The target is an Orn/DAP/Arg decarboxylase 2 N-terminal domain-containing protein from Actinomycetes, possibly represented here by a single domain. The site spans helical segments and neighboring loops, and the binder is a nanobody.

Target sequence: MTSAVDAAIDDPLPPSVPRNAGHSVPAAALRDRRTANWVRSHGISVTACDDRDLDLVRSNGIRSRQVIFRCPAAPATLRRADDLGVSRFVVTTGAQLTRLATCAGRNHYVYLDDDAPLMLGDPKVKVIGLHTRVDDQDWAGSAQKLVARSAVLLACGSMVRRIMLSGGPVELWLDVNCDRARQIVADVDAAVRAEAEYWHVPAPAVSMAALSTGN

Starting nanobody: EVQLVESGGGLVQPGGSLRLSCAASGFTSSRSMMGWFRQAPGQEREFVAWIIIYRDEGYYSDSAKGRFTISRDNAKNTVYLQMNSLKPEDTGVYFCAKKDPRSGSLGEFISWGQGTQVTVSS

Here is the predicted structure of the unmutated complex.
């Protein structure tokens, strides 16, 4: 009667993910059944950017609070994400901020991407973090950049408590034996602490967002 | 005590260019941030551009990106804002600002210049 659902819950977990780093995986990773089960059962964040990704989120039973939506150009897809209860967004333009602000009755929590203006928040759109896509191998520098930017925002009256670094394939972050991932996390943690100390700002929480794998 | 002196404002036609300068005097750290904010009449002061001095990395508002360039001459303790393709919307008072590492609360160590007027009109 409910056997198929129970069986899906017991799939083996993917390789361990460092607990202190925080992670998100791209929605495309949900095509792998083991990954989807692990993401759902552990409440791992999922990055989505289009209707296909939202289909994957819904079909795999991923809760809306697990979703971080990269704001697309299409207003209809943004409304669909909002209708599904998605509340966390990555924005790259002032126009996207305006569209989120017009979605009545819901708070929207945003990460400002590199290309987004450094703007003061709107009552309905709350800037909670900063985001960058890491260029190859400069993880620590990318993190320092975001911490310095958070100090600028704080000087302008906006407190930012989170930074998100997008980079690396899902395998980098999910491979339990990956010394490279551990080293990246350690380097980022050290860089964040040092830069926050330098500016006398609160060190933000760090999360890593894997990029879609090409296999 | 840091003092910021802006210059380079003026009247320019749409599509024109201006270069703003901000000279910092007094005791300054090479590990500072400097930048530009602007304020149009009846508007709140808005971010334009920011540079993290020791990283030589510029950050821009949506309205400035692609048209403005912030740069630094470390020998002169001066930051420049090269403004190209100016539009009437860029009209306002441009303020230089500087953030040094602090020994107290953040924000209490933001230094502001007096402002320089930029007017873009036919």
């Amino acid at each position: 009667m409910t056997s198929a659902v129970d069986a899906a819950i017991d799939d083996p977990l993917p390789p361990s993910v460092p607990r202190n780093a925080g992670h998100s995986v791209p929605a495309a990773a949900l095509r792998d059944r083991r990954t989807a089960n692990w993401v759902r059962s552990h409440g791992i964040s999922v990055t989505a950017c289009d209707d296909r990704d939202l289909d994957l989120v819904r079909s795999n039973g991923i809760r809306s609070r697990q979703v971080i939506f990269r704001c697309p150009a299409a207003p209809a897809t943004l409304r669909r994400a909002d209708d599904l209860g998605v509340s966390r967004f990555v924005v790259t333009t002032g126009a996207q901020l305006t569209r989120l602000a017009t979605c009545a009755g819901r708070n929207h929590y945003v990460y400002l991407d590199d290309d987004a203006p450094l703007m003061l928040g709107d009552p309905k759109v709350k800037v909670i973090g900063l985001h960058t896509r890491v260029d190859d191998q400069d993880w620590a520098g990318s993190a320092q950049k975001l911490v310095a930017r958070s100090a600028v925002l704080l000087a302008c009256g906006s407190m930012v408590r989170r930074i998100m670094l997008s980079g690396g394939p899902v395998e980098l972050w999910l491979d339990v034996n990956c010394d490279r991932a551990r080293q990246i996390v350690a380097d980022v943690d050290a860089a964040v602490r040092a830069e926050a100390e330098y500016w006398h700002v609160p060190a933000p929480a760090v999360s890593m967002a894997a990029l879609s794998t090409g296999n | 005590e840091v003092q910021l002196v802006e210059s380079g404002g003026g009247l320019v036609q749409p599509g024109g260019s201006l270069r703003l300068s901000c000279a910092a005097s007094g005791f300054t750290s090479s590990r500072s941030m400097m930048g530009w904010f602007r304020q149009a009449p009846g508007q709140e002061r808005e971010f334009v551009a920011w540079i993290i001095i020791y990283r030589d990395e510029g950050y821009y508002s949506d309205s400035a990106k692609g048209r403005f360039t912030i740069s630094r001459d470390n020998a002169k303790n001066t930051v420049y804002l090269q403004m190209n393709s100016l539009k009437p919307e860029d009209t306002g008072v441009y303020f230089c600002a500087k953030k040094d590492p602090r020994s107290g609360s953040l924000g209490e160590f933001i230094s502001w210049g007096q402002g320089t007027q930029v007017t873009v009109s036919s």

Numbering runs sequentially along each chain and follows no antibody scheme. All structures and effects on binding are computed estimates, presumably reasonable but not measured. Each candidate is made from, and compared with, the best design so far, called the working design.

The first candidate combines Y59R in CDR2 with R102Y in CDR3. Neither original residue has assignable contacts, because the starting nanobody cannot be placed reliably on the target. The pair is predicted to destabilize the complex. The placement remains uncertain, so no contact explains the result.

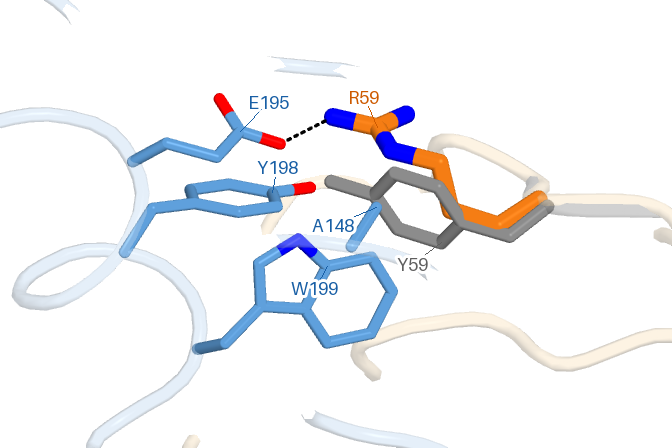
Y59R, with the old binder overlaid on the new pose, shows the old side chain in gray, the new in orange, and target Ala148, Glu195, Tyr198 and Trp199 in blue. Throughout, dashed lines are the polar contacts of just the one model drawn; the text goes by what most predictions agree on, which may be fewer bonds.

Y59L replaces the same tyrosine, this time alone. It is predicted to stabilize the complex greatly and gives the new working design. The nanobody now takes a defined position, with Leu59 against target Leu118, Arg149 and Val152. A compact aliphatic side chain probably fits this largely nonpolar patch better than a bulky phenol does.

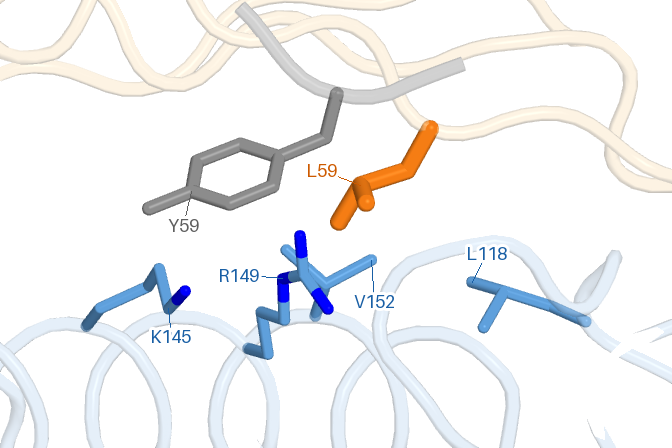
Y59L is shown with target Leu118, Lys145, Arg149 and Val152.

R55G removes a CDR2 side chain that rests against target Lys145. A large destabilization is predicted, and the binding mode becomes uncertain. Lost packing and the added backbone freedom of glycine could both contribute.

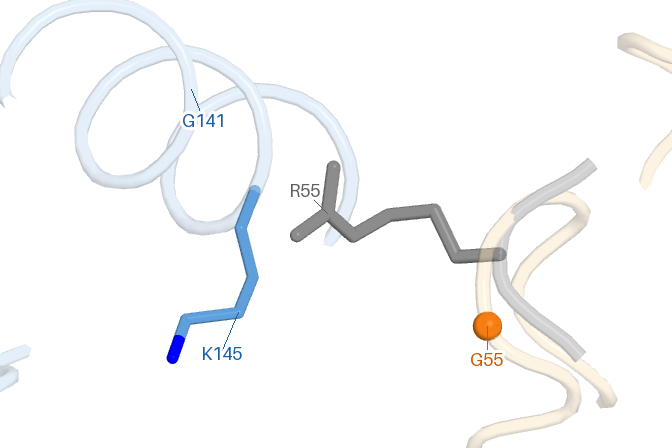
R55G is overlaid on the earlier pose beside target Gly141 and Lys145.

R31T and M33G come together in CDR1. Arg31 forms a salt bridge with target Glu195 and meets Tyr198 through packing and a backbone hydrogen bond, while Met33 lies against target Ala148, Val152 and Trp199. The candidate is predicted to destabilize the complex severely and has no dependable placement. Losing either the charge pair or the nonpolar contact might be responsible.

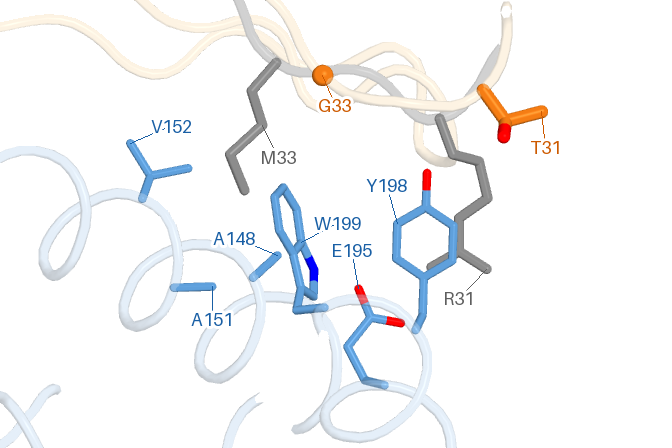
R31T and M33G appear with target Ala148, Ala151, Val152, Glu195, Tyr198 and Trp199.

In CDR2, E57Y replaces a glutamate that leans on target Lys145 and forms a salt bridge with Arg149. The predicted complex is much less stable, with its geometry unresolved. A large neutral ring is presumably a poor substitute for a carboxylate beside these basic residues.

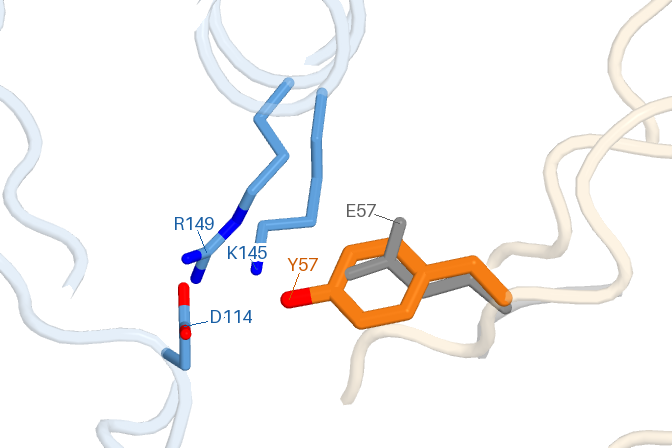
E57Y is shown with target Asp114, Lys145 and Arg149.

I52L exchanges isomers at a CDR2 position touching target Ala148, Arg149 and Val152. It is predicted to destabilize the complex sharply, leaving no clear binding mode. Since size and hydrophobicity hardly change, the likely cause is shape: isoleucine branches at the beta carbon, leucine one carbon farther out.

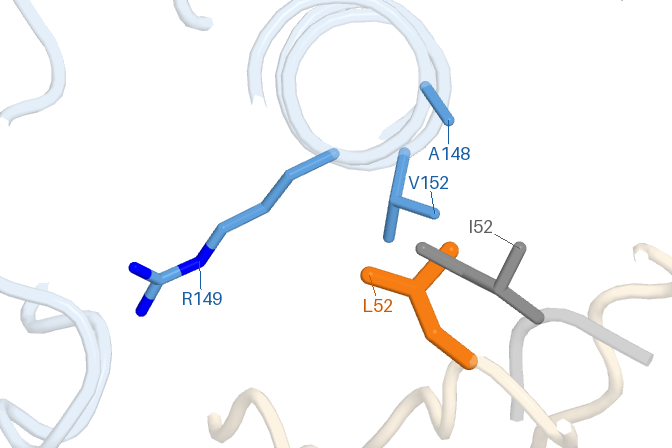
I52L appears beside target Ala148, Arg149 and Val152.

G104S adds a small polar side chain to a CDR3 glycine that grazes target His200. Predicted stability is about the same, and the substitution is not kept. Ser104 makes no persistent contact, which suggests that its hydroxyl finds no partner on the target.

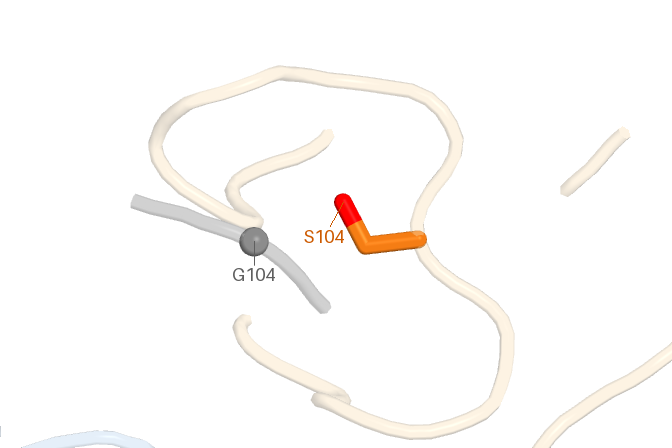
G104S is shown with the old binder overlaid on the new pose and no target residue near enough to draw.

M33V shortens the CDR1 side chain that meets target Ala148, Val152 and Trp199. The prediction is a much less stable complex, in which the nanobody's position is unclear. Valine is also nonpolar, so methionine's reach and flexibility probably matter here.

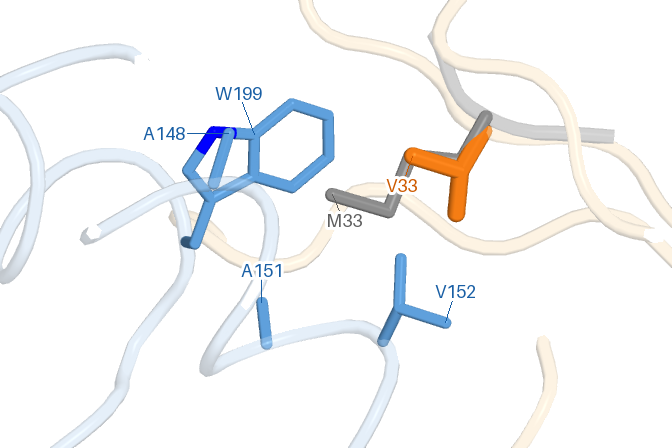
M33V is overlaid on the earlier pose with target Ala148, Ala151, Val152 and Trp199.

E57D takes one methylene from the glutamate that contacts target Lys145 and pairs with Arg149. It is predicted to stabilize the complex and joins Y59L in the working design. Asp57 retains the salt bridge, although packing against Lys145 is absent in this model. Together with E57Y, this suggests that the charge matters and that a shorter, less mobile side chain presents it better.

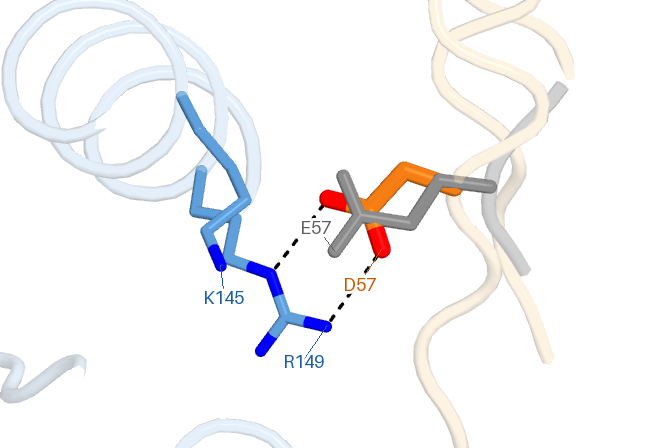
E57D is shown with target Lys145 and Arg149.

The next candidate carries L59R and R102S. In the working design, Leu59 sits against target Leu118 and Arg149, and Arg102 brushes target Tyr198. The pair is predicted to destabilize the complex greatly, and no trustworthy arrangement emerges. A positive charge next to target Arg149 is a plausible liability, but its effect cannot be separated from that of R102S.

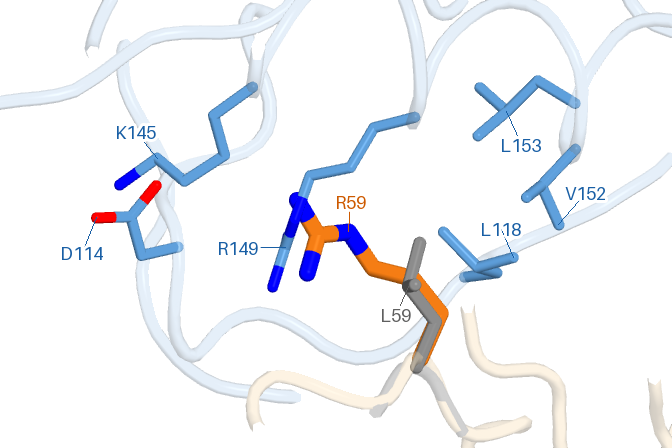
L59R is overlaid on the earlier pose with target Asp114, Leu118, Lys145, Arg149, Val152 and Leu153.

L59Y restores tyrosine beside target Leu118 and Arg149, while G104P replaces a glycine whose backbone now hydrogen-bonds to target His200. Predicted stability falls steeply, and the interface is no longer defined. The reversal of Y59L could suffice to explain this, though proline may also distort CDR3.

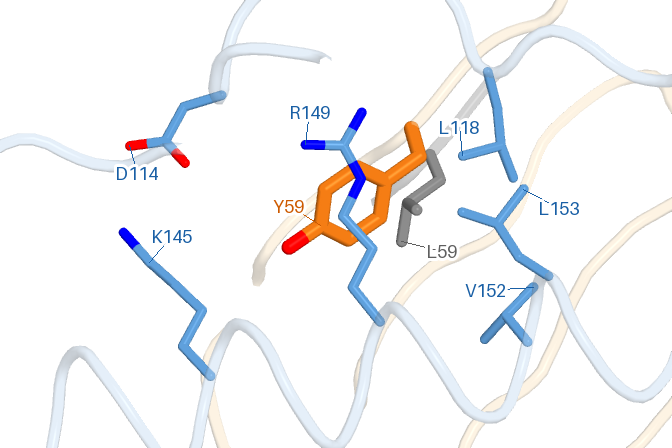
L59Y appears with target Asp114, Leu118, Lys145, Arg149, Val152 and Leu153.

L59R, again replacing the leucine against target Leu118 and Arg149, is next paired with F109M, at a CDR3 position with no lasting target contact. This combination is predicted to be strongly destabilizing and leaves the placement in doubt. Arg59 has now fared poorly with different partners, which implicates it without isolating it.

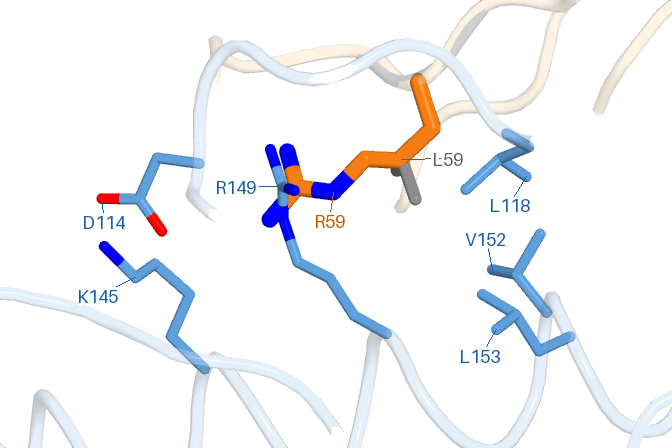
L59R is superimposed on the earlier pose among target Asp114, Leu118, Lys145, Arg149, Val152 and Leu153.

L106I alters a CDR3 leucine in glancing contact with target Val201. The complex is predicted to be about as stable as before, and leucine stays. Ile106 lightly touches target His200. In contrast to binder position 52, this one seems too loosely engaged for branching to matter.

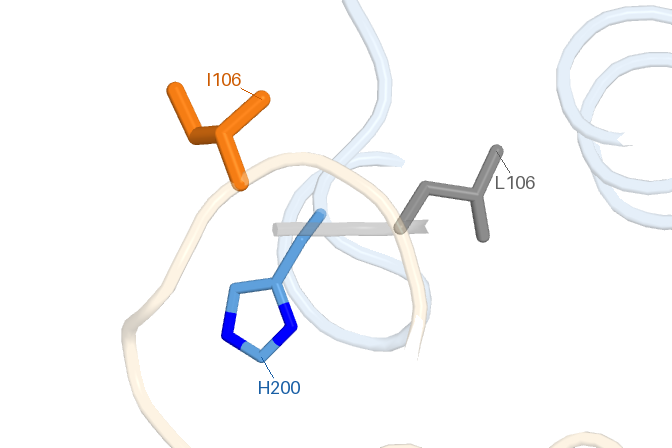
L106I is shown near target His200, with the old binder overlaid on the new pose.

R102E reverses the charge of the CDR3 residue that skims target Tyr198. It is predicted to destabilize the complex markedly, and the nanobody cannot be positioned with confidence. So light a contact does not explain the loss, though repulsion from target Glu195 or a change in loop shape might.

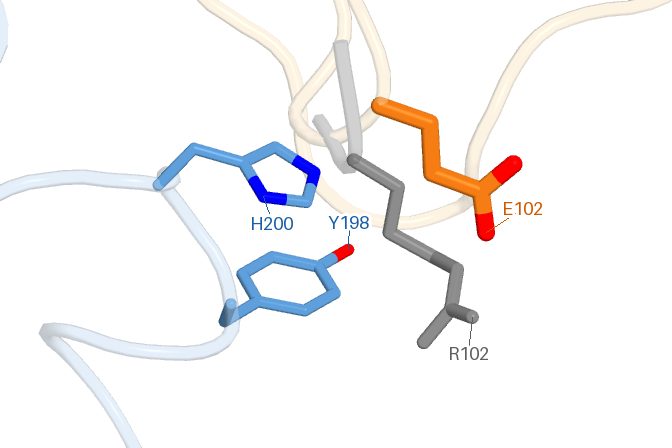
R102E appears with target Tyr198 and His200.

S30D and R55F change a CDR1 serine with no regular target contact and the CDR2 arginine now lying along target Gln144 and Lys145. Together they are predicted to stabilize the complex, and both enter the working design. Asp30 still has no consistent partner, and Phe55 keeps the arginine's neighbors. Elsewhere, binder Tyr54 gains packing against target Glu195, while binder Met33 loses contact with target Ala151. Phenylalanine may preserve the packing that glycine could not while removing a like charge beside Lys145, but neither substitution can be credited alone.

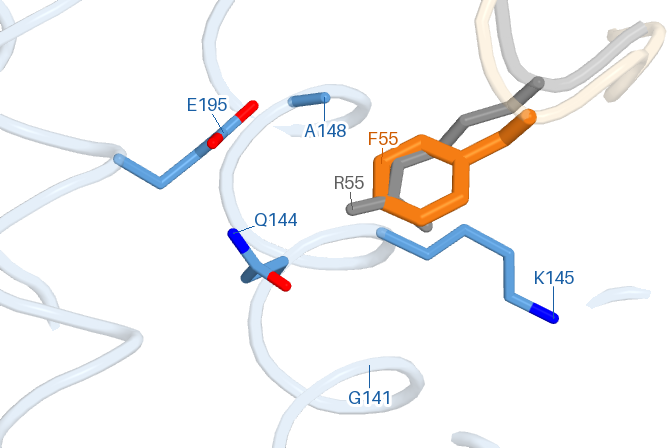
R55F is shown with target Gly141, Gln144, Lys145, Ala148 and Glu195.

L106Q puts an amide in place of the leucine, which now rests on target His200. Predicted stability is essentially unchanged, so the working design stands. Gln106 meets His200 only lightly, implying that nonpolar packing here contributes little.

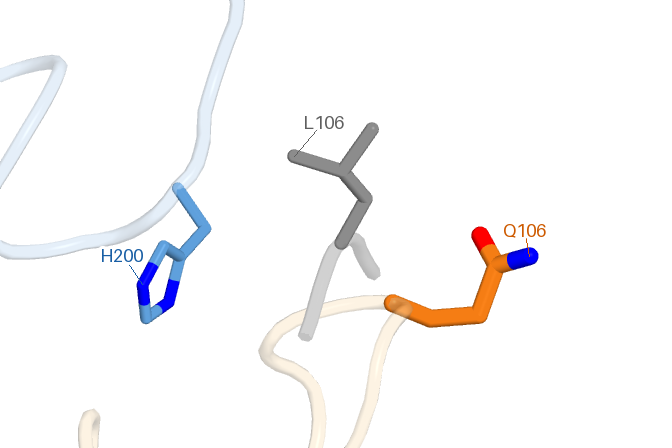
L106Q appears beside target His200.

D100N neutralizes a CDR3 aspartate in marginal contact with target Trp199. It is predicted to have little effect on the complex and is not adopted. Asn100 keeps the faint contact, while binder Ser29 loses its hydrogen bond to target Tyr198. Neither that bond nor the charge appears decisive.

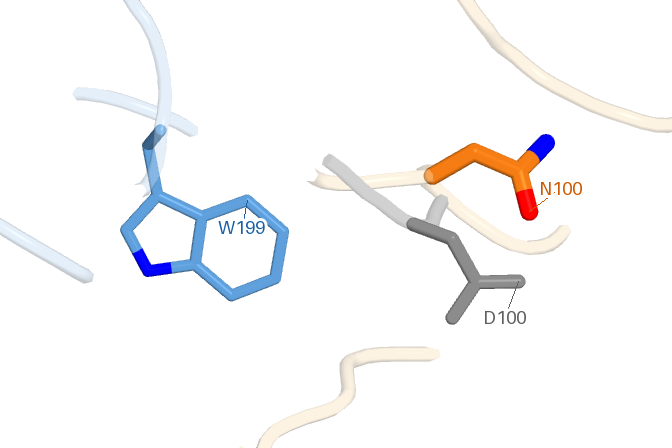
D100N is shown with target Trp199.

The best design overall carries S30D, R55F, E57D and Y59L. It has a confidently modelled interface and is predicted to form a far more stable complex than the starting nanobody.

Final sequence: EVQLVESGGGLVQPGGSLRLSCAASGFTSDRSMMGWFRQAPGQEREFVAWIIIYFDDGLYSDSAKGRFTISRDNAKNTVYLQMNSLKPEDTGVYFCAKKDPRSGSLGEFISWGQGTQVTVSS

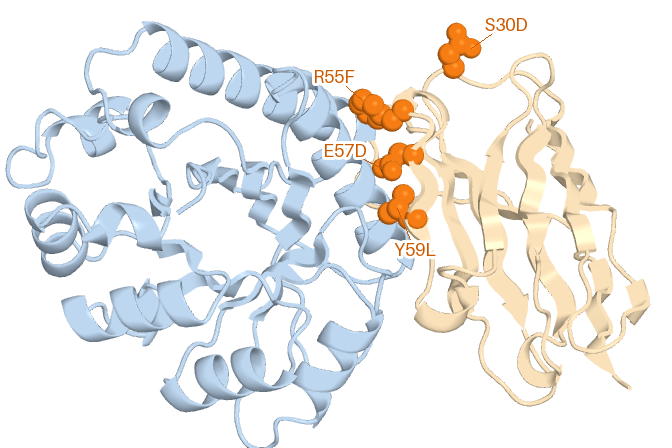
The whole final complex has the target in pale blue, the binder in pale orange, and side chains that differ from the start as orange spheres.

For this target, the predictions favor a closely fitted nonpolar center. Binder Leu59 covers target Leu118, Arg149 and Val152, while binder Ile52 and Met33 meet the helix at Ala148 and Val152, with the methionine also reaching Trp199. Hydrophobicity alone seems insufficient, since Tyr59, Leu52 and Val33 are all strongly disfavored. Beside this center, the preferred residues are an acid at binder position 57, ideally aspartate, to pair with target Arg149, and a substantial side chain at 55 against target Gln144 and Lys145. Phenylalanine does best there, though it is examined only alongside Asp30.

The modelled interface also uses binder Arg31 and Tyr54 around target Glu195, Tyr198 and Trp199, and framework residues Phe37 and Phe47 against target Cys156, although none is varied alone. Binder positions 100, 104 and 106 tolerate modest changes without gain. The predictions argue against glycine at binder position 55, tyrosine at 57, glutamate at 102 and, from paired substitutions only, arginine at 59.